Mutations in a minibinder against a pyridoxamine 5'-phosphate oxidase domain protein

The binder covered a surface made mostly of β-strands, with a hydrophobic middle and polar and charged edges, on a betaproteobacterial protein containing a putative pyridoxamine 5'-phosphate oxidase domain. Nothing was tested at the bench: all structures and binding effects were computed.

Target sequence: MPESIFKQISLDILRLHQKAVHSLLATQCSDCPEIHSAVFITLNGRYYVWLEHNPQNEPDTGILLIETEDASTRLSWITSARTVEKKDKLHQRVTAALQRRLRATKETFIQAANSRLIELTPRQGRLTTADNRDYTLSPSDLMKALYPAKQTIEEFAL

Starting binder, 92 residues: RRRRRRRRRRRRAARLFRALARLYRFLLEFIAESSSDPSDDPSNRRIARSLEELESLFRKLRQDESDGGASRRDVYRVLRRIMKLFDLLASQ

A model of the two together, with the target as the first chain:
Amino acid sequence: MPESIFKQISLDILRLHQKAVHSLLATQCSDCPEIHSAVFITLNGRYYVWLEHNPQNEPDTGILLIETEDASTRLSWITSARTVEKKDKLHQRVTAALQRRLRATKETFIQAANSRLIELTPRQGRLTTADNRDYTLSPSDLMKALYPAKQTIEEFAL
Amino acid sequence: RRRRRRRRRRRRAARLFRALARLYRFLLEFIAESSSDPSDDPSNRRIARSLEELESLFRKLRQDESDGGASRRDVYRVLRRIMKLFDLLASQ
């Protein structure tokens, strides 16, 4: 992908993650699919969502769909999925960020005691921009778009 | 109040169907990008047959939605087919 094109679509990716609050998530475990609408956050190139607890349904695959409110910019991911255990140090950090995002969207979501925190690791993505052009995205493309300041800081340091 | 509950329930069902349609669209786009090889490959023939079956199921589901709402059972039947195809394609 040419650098100039990536710089343009990277802005679309970044704005989408800043503006979009809700996602559509389809999960599957052992031929038992579920589909959810949930608030998400992104941390270190992975997505985190809360799902209703189901003790017999530990997802291993997820399809994550994100779009702007007018659906002019759309991002779709094939992901692997895992449940984040409550004892994991990451669980508290992500929970706090998710609750903050729920408050910012004025959602009065009361988290169920048995809800699960799901980590989604992107594998293959597709971005559709407002001009109806489509781009295949890798996890590396997502990291570059979301964290450009890291590269800029390293360039200036030496 | 009863009208409000019924309207809200109908809106939830419509959102579920639209969600399924987005997944189906993504599957088709993913397949088109992946299958550039005119091939004797048995996997490609199995994918094509599964897609034909899925297209027929989705067309019927869309008609049912138009006629007053698709059943939850049929939505999940189609969803299972979509997710199985994603798993098959991702394993290649």
């Amino acid at each position: 992908m040419p650098e100039s094109i990536f710089k343009q679509i990277s802005l679309d990716i970044l704005r989408l993650h800043q503006k979009a609050v809700h996602s559509l998530l389809a999960t599957q475990c052992s031929d038992c699919p579920e589909i959810h609408s949930a608030v998400f956050i992104t941390l270190n190139g992975r997505y985190y969502v809360w799902l209703e607890h189901n003790p017999q349904n530990e997802p291993d695959t997820g399809i994550l769909l994100i779009e702007t409110e007018d659906a002019s910019t759309r991002l779709s991911w094939i992901t692997s999925a895992r449940t984040v255990e409550k004892k994991d140090k990451l669980h508290q950090r992500v929970t706090a960020a998710l609750q903050r995002r729920l408050r910012a969207t004025k959602e009065t979501f009361i988290q169920a005691a048995n809800s699960r925190l799901i980590e989604l690791t992107p594998r293959q993505g597709r971005l559709t921009t407002a001009d109806n052009r489509d781009y295949t995205l890798s996890p590396s493309d997502l990291m570059k778009a979301l964290y450009p300041a890291k590269q800029t800081i390293e360039e200036f340091a030496l | 109040r009863r009208r409000r509950r019924r309207r809200r329930r109908r809106r939830r069902a419509a959102r579920l169907f639209r969600a399924l349609a987005r997944l189906y669209r993504f599957l088709l786009e993913f397949i088109a990008e992946s299958s550039s090889d005119p091939s004797d490959d048995p996997s490609n023939r199995r994918i094509a047959r599964s897609l034909e079956e899925l297209e027929s199921l989705f067309r019927k589901l869309r008609q049912d939605e138009s006629d007053g709402g698709a059943s939850r059972r049929d939505v999940y039947r189609v969803l299972r087919r979509i997710m199985k195809l994603f798993d098959l394609l991702a394993s290649q």

Binder helices 1 and 3 lay across the target's L24, A26, I35, I63, L65 and I78, with its D31, E67, R74 and R126 around the rim. Each round mutated the reference, meaning the best design so far.

1. L23I changed a helix 1 leucine that rested on target A26, I63 and L65. The mutation was predicted to be helpful and became part of the reference. Isoleucine touched target I35 instead, and binder Y76 gained contact with target P33. Branching nearer the backbone may have fitted this hydrophobic patch better.

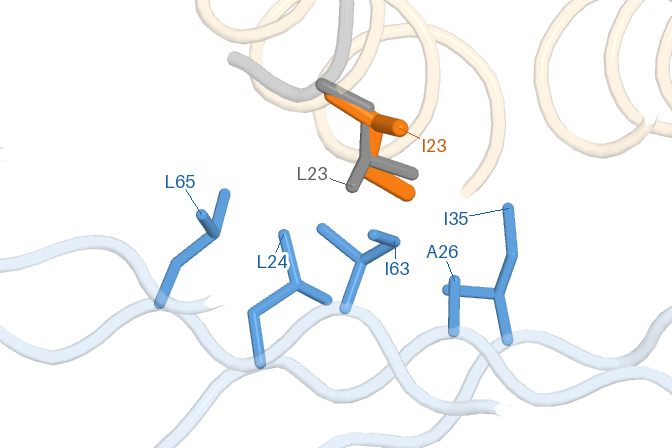
L23I beside target L24, A26, I35, I63 and L65, with the old side chain gray, the new one orange and target residues blue. Throughout, dashed lines are the polar contacts of just the one model drawn; the text follows the consensus of the predictions, so the two can differ.

2. F26K, E33G, Y76F and F86R came together. Binder F26 had covered target I63, S76, W77, I78 and R126, while E33 paired with R126, Y76 touched P33 and E34, and F86 lay on I63 and I78. The set was predicted to be very harmful, and no reliable pose emerged. Putting charges in place of two rings on hydrophobic surface was a likely cause.

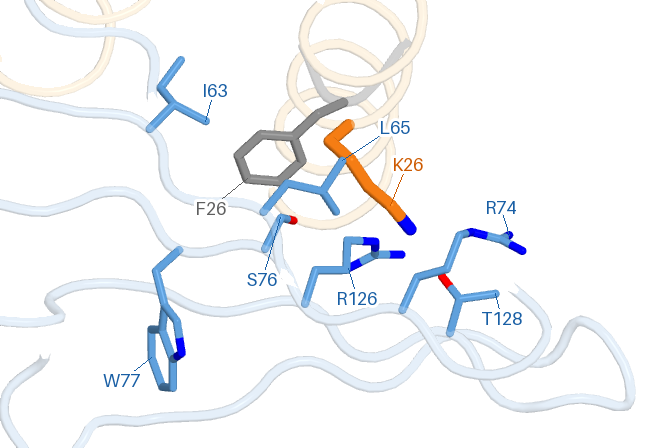
F26K near target I63, L65, R74, S76, W77, R126 and T128.

3. A19E, I23K and F26N altered helix 1, where A19 met target L24 and I35, I23 met I35, and F26 spanned the patch around S76. The prediction was severe harm, with the binder no longer confidently placed. Burying polar groups without partners would probably have been costly.

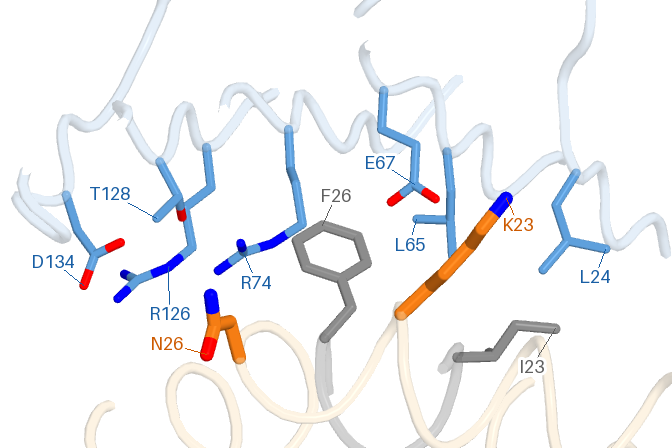
F26N and I23K laid onto the earlier design's pose, with target L24, L65, E67, R74, R126, T128 and D134.

4. A19Q, F30Y and M83F replaced an alanine on target L24 and I35, a ring on I78 and Q124, and a helix 3 methionine on A26, T27, Q28 and I63. Predicted to be helpful, the trio was carried forward. Earlier contacts survived, while Q19 added a hydrogen bond to target S37, Y30 added one to Q124, and F83 reached P33 and T61. Any of these could have contributed.

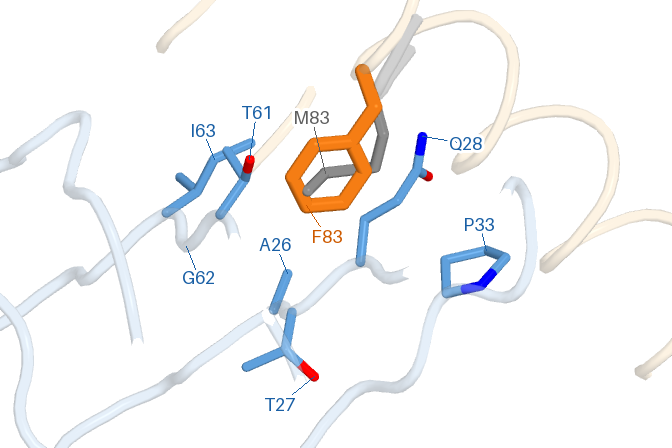
M83F among target A26, T27, Q28, P33, T61, G62 and I63.

5. Q19D, F26M, E33K and F83W changed the hydrogen-bond partner of target S37, the ring over S76, the salt bridge to R126 and the ring over A26. Together they were predicted to be strongly harmful. Both polar links vanished, M26 kept only target I63 and S76, and W83 exchanged P33 for G62. The losses may have added up, with lysine also bringing like charge to R126.

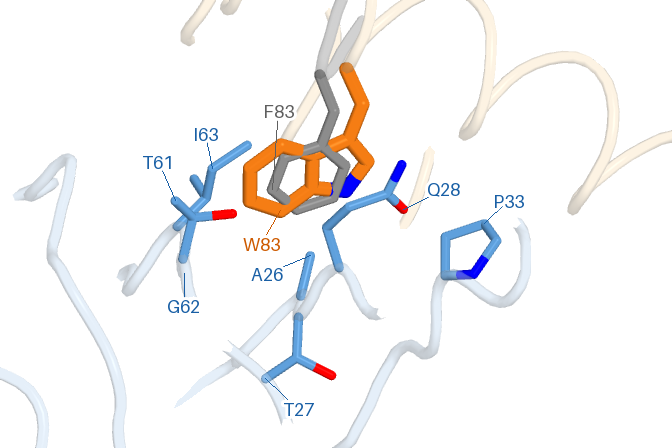
F83W against target A26, T27, Q28, P33, T61, G62 and I63.

6. I23V, E29L, E33Q and K84H followed. Binder I23 had contacted target L24, I35 and I63, E29 grazed R126, E33 paired with it, and K84 brushed D31. This combination was predicted to be harmful. Valine retained only target I63, Q33 hydrogen-bonded to R126 and T136, L29 barely reached the surface and H84 lost contact. Thinner packing at binder position 23 was one possible reason.

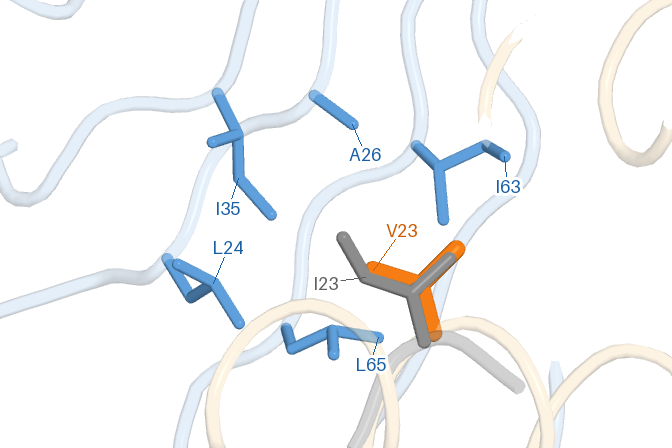
I23V with target L24, A26, I35, I63 and L65.

7. L79F, R80S, F83L and K84E reworked helix 3, where L79 lay on target A26, P33 and I35, R80 paired with D31, F83 covered the patch around T27, and K84 grazed D31. The model predicted great harm and found no dependable pose. Redistributing bulk between binder positions 79 and 83 may have spoiled the fit.

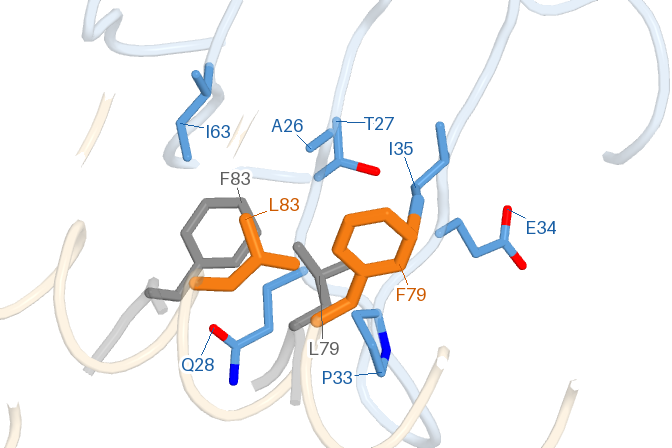
F83L and L79F near target A26, T27, Q28, P33, E34, I35 and I63.

8. A90L enlarged a helix 3 residue with no lasting target contact. It was predicted to be harmless, with no clear gain, and the reference stood. Leucine reached target I78, but that peripheral contact apparently added little.

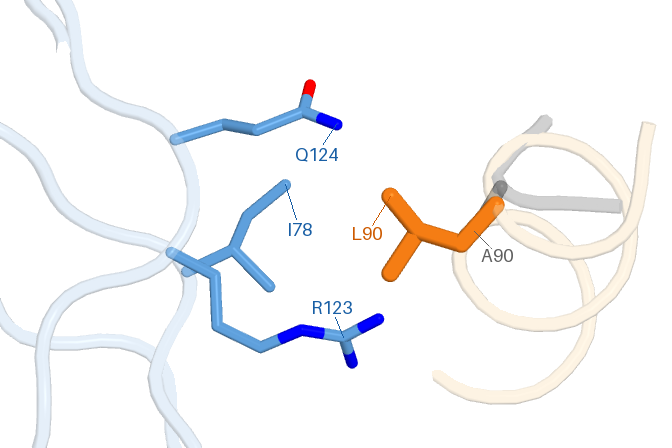
A90L beside target I78, R123 and Q124.

9. R5G removed an arginine that lay off the interface, early in helix 1. The predicted effect was neutral, so it was not kept. Glycine made no steady contact either, which probably explained the indifference.

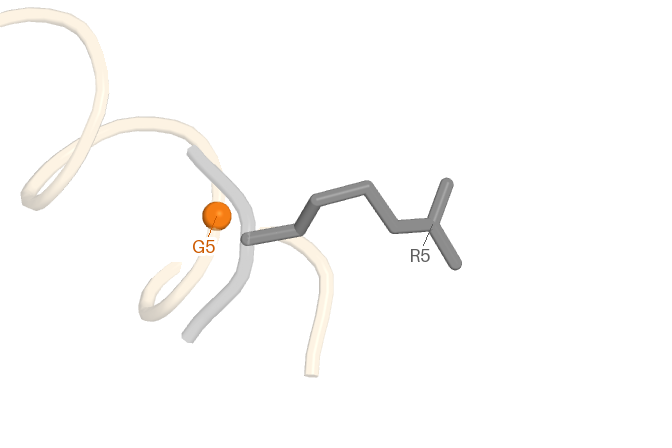
R5G, with no target residue close enough to draw.

10. R22D, F83L and F86I replaced an arginine that touched target L24 and L65 and paired with E67, the ring over A26, and the ring on I63 and I78. They were predicted to be very harmful. The pose shifted, and D22 sat near the like charge of target E67 while pairing with R74. I86 kept its partners, but L83 lost target A26, T61 and I63. Charge reversal and reduced packing were both plausible causes.

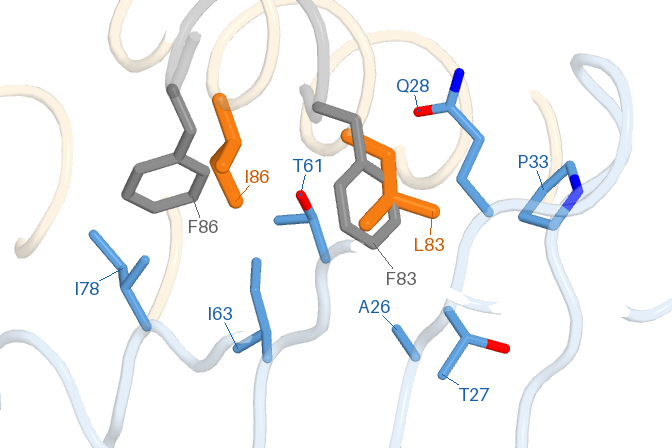
F83L and F86I with target A26, T27, Q28, P33, T61, I63 and I78.

11. Y30F, Y76K and R80S changed residues that hydrogen-bonded to target Q124, touched P33 and E34, and paired with D31, respectively. Predicted binding hardly moved, and the reference stayed. F30 still lay on target I78 and Q124, S80 touched P33 and K76 only skimmed it. The lost hydrogen bond and salt bridge thus seemed dispensable.

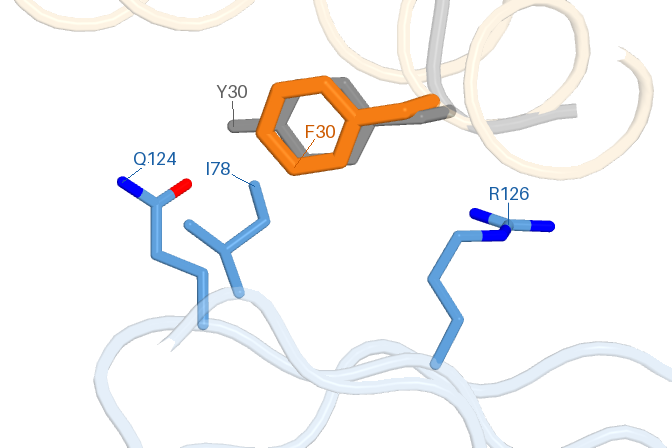
Y30F near target I78, Q124 and R126.

12. F26L, E29A, Y76I and R80N replaced the ring over target S76, a glutamate grazing R126, a tyrosine on P33 and E34, and the partner of D31. The group was predicted to be harmless but no better, and was dropped. L26 touched just target L65 and S76, A29 met R126, and I76 kept P33. New hydrogen bonds, from N80 to target Q28 and D31 and from Y30 to target S76, may have offset the lost packing.

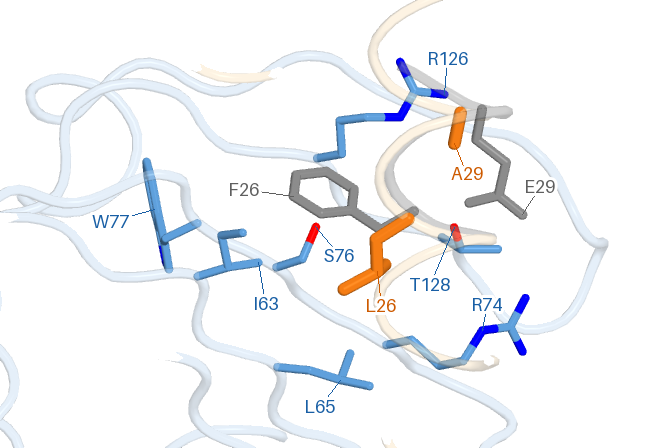
F26L and E29A with target I63, L65, R74, S76, W77, R126 and T128.

13. E29V changed the helix 1 glutamate that lightly touched target R126. Alone, it was predicted to be harmful. Valine barely reached target D134, and binder F26 lost W77. Since alanine had been tolerated in round 12, a branched hydrophobic group on this polar rim may have mattered more than the missing charge.

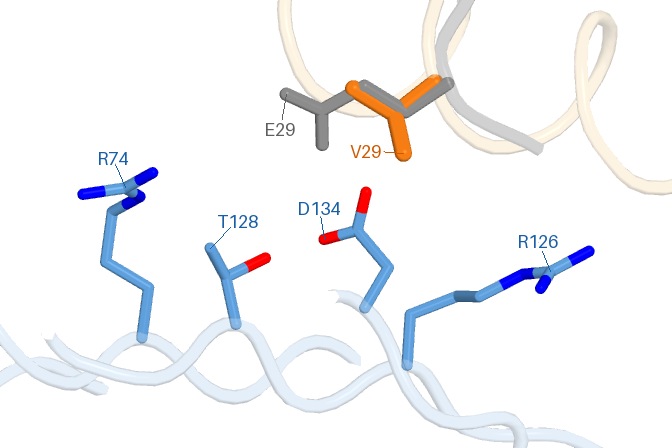
E29V beside target R74, R126, T128 and D134.

14. Y24F, E33A, R80D and A90L altered two binder residues without steady contacts, Y24 and A90, and the salt bridges from E33 to target R126 and R80 to target D31. The set was predicted to be helpful and became the reference. D80 hydrogen-bonded to target Q28 despite the nearby like charge of D31, and L90 lay on I78 and Q124. F24 stayed off the target and A33 only grazed R126. A90L had been neutral alone, and the contacts did not single out a cause.

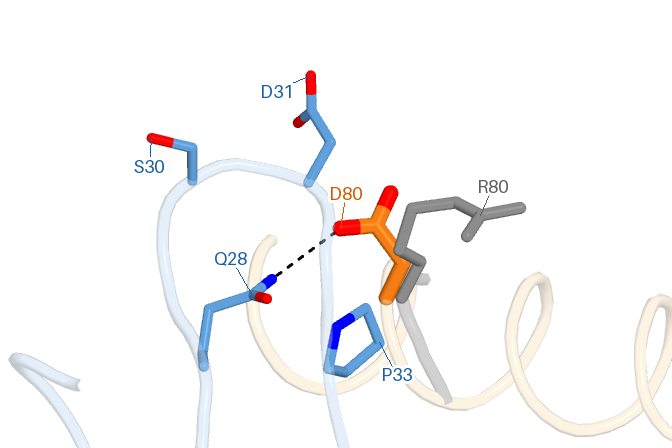
R80D near target Q28, S30, D31 and P33.

15. F26I replaced the ring spanning target I63, L65, S76, W77, I78 and R126. It was predicted to be harmless, without benefit, and was not adopted. Isoleucine kept the first three contacts, while binder I23 gained target A26 and Y30 hydrogen-bonded to S76. These neighbors probably compensated for the smaller side chain.

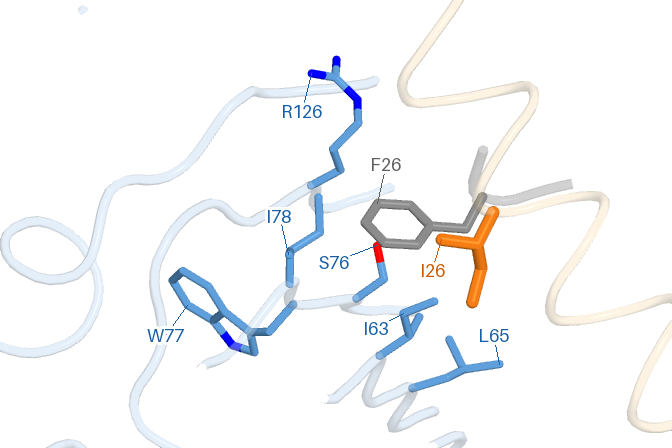
F26I among target I63, L65, S76, W77, I78 and R126.

16. Y76K changed the helix 3 tyrosine on target P33 and E34. No real change was predicted, leaving the reference in place. Lysine barely touched P33, suggesting that this edge contact carried little weight.

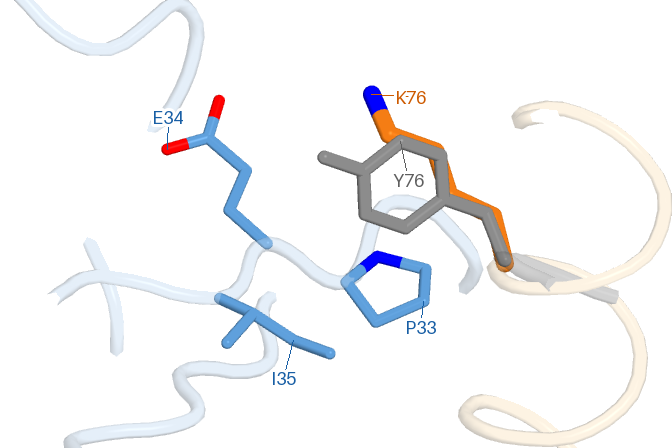
Y76K beside target P33, E34 and I35.

The best design came from round 14 and carried A19Q, L23I, Y24F, F30Y, E33A, R80D, M83F and A90L. It was predicted to bind far better than the start, with a confidently modelled interface.

Final binder: RRRRRRRRRRRRAARLFRQLARIFRFLLEYIAASSSDPSDDPSNRRIARSLEELESLFRKLRQDESDGGASRRDVYRVLDRIFKLFDLLLSQ

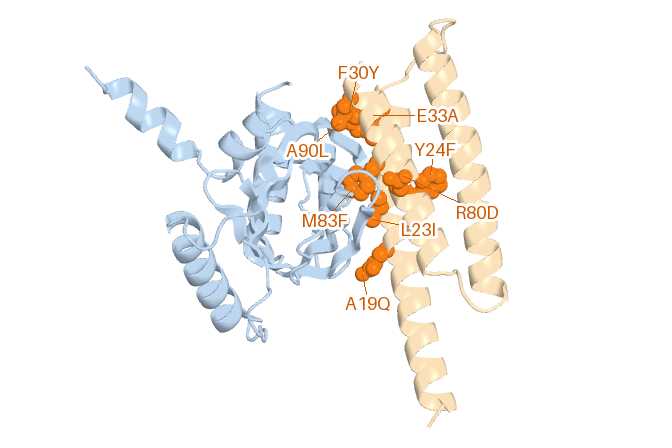
The whole final complex, with the target pale blue, the binder pale orange and side chains that differ from the start as orange spheres.

Overall, the predictions favored a hydrophobic binder face: isoleucine at 23 against target L24, I35 and I63, phenylalanine at 83 over A26 and its neighbors, and L79 and F86 alongside. Binder position 26 accepted phenylalanine, isoleucine or leucine, and position 30 either phenylalanine or tyrosine. At the rim, the favored design had Q19 bonding to target S37, R22 paired with E67 and E29 with R74, while binder positions 76 and 80 were permissive. The predictions argued against valine at 29 and, on evidence from combined mutations only, against charge at 23, 26 or 86, acids at 19 or 22, and leucine or tryptophan at 83.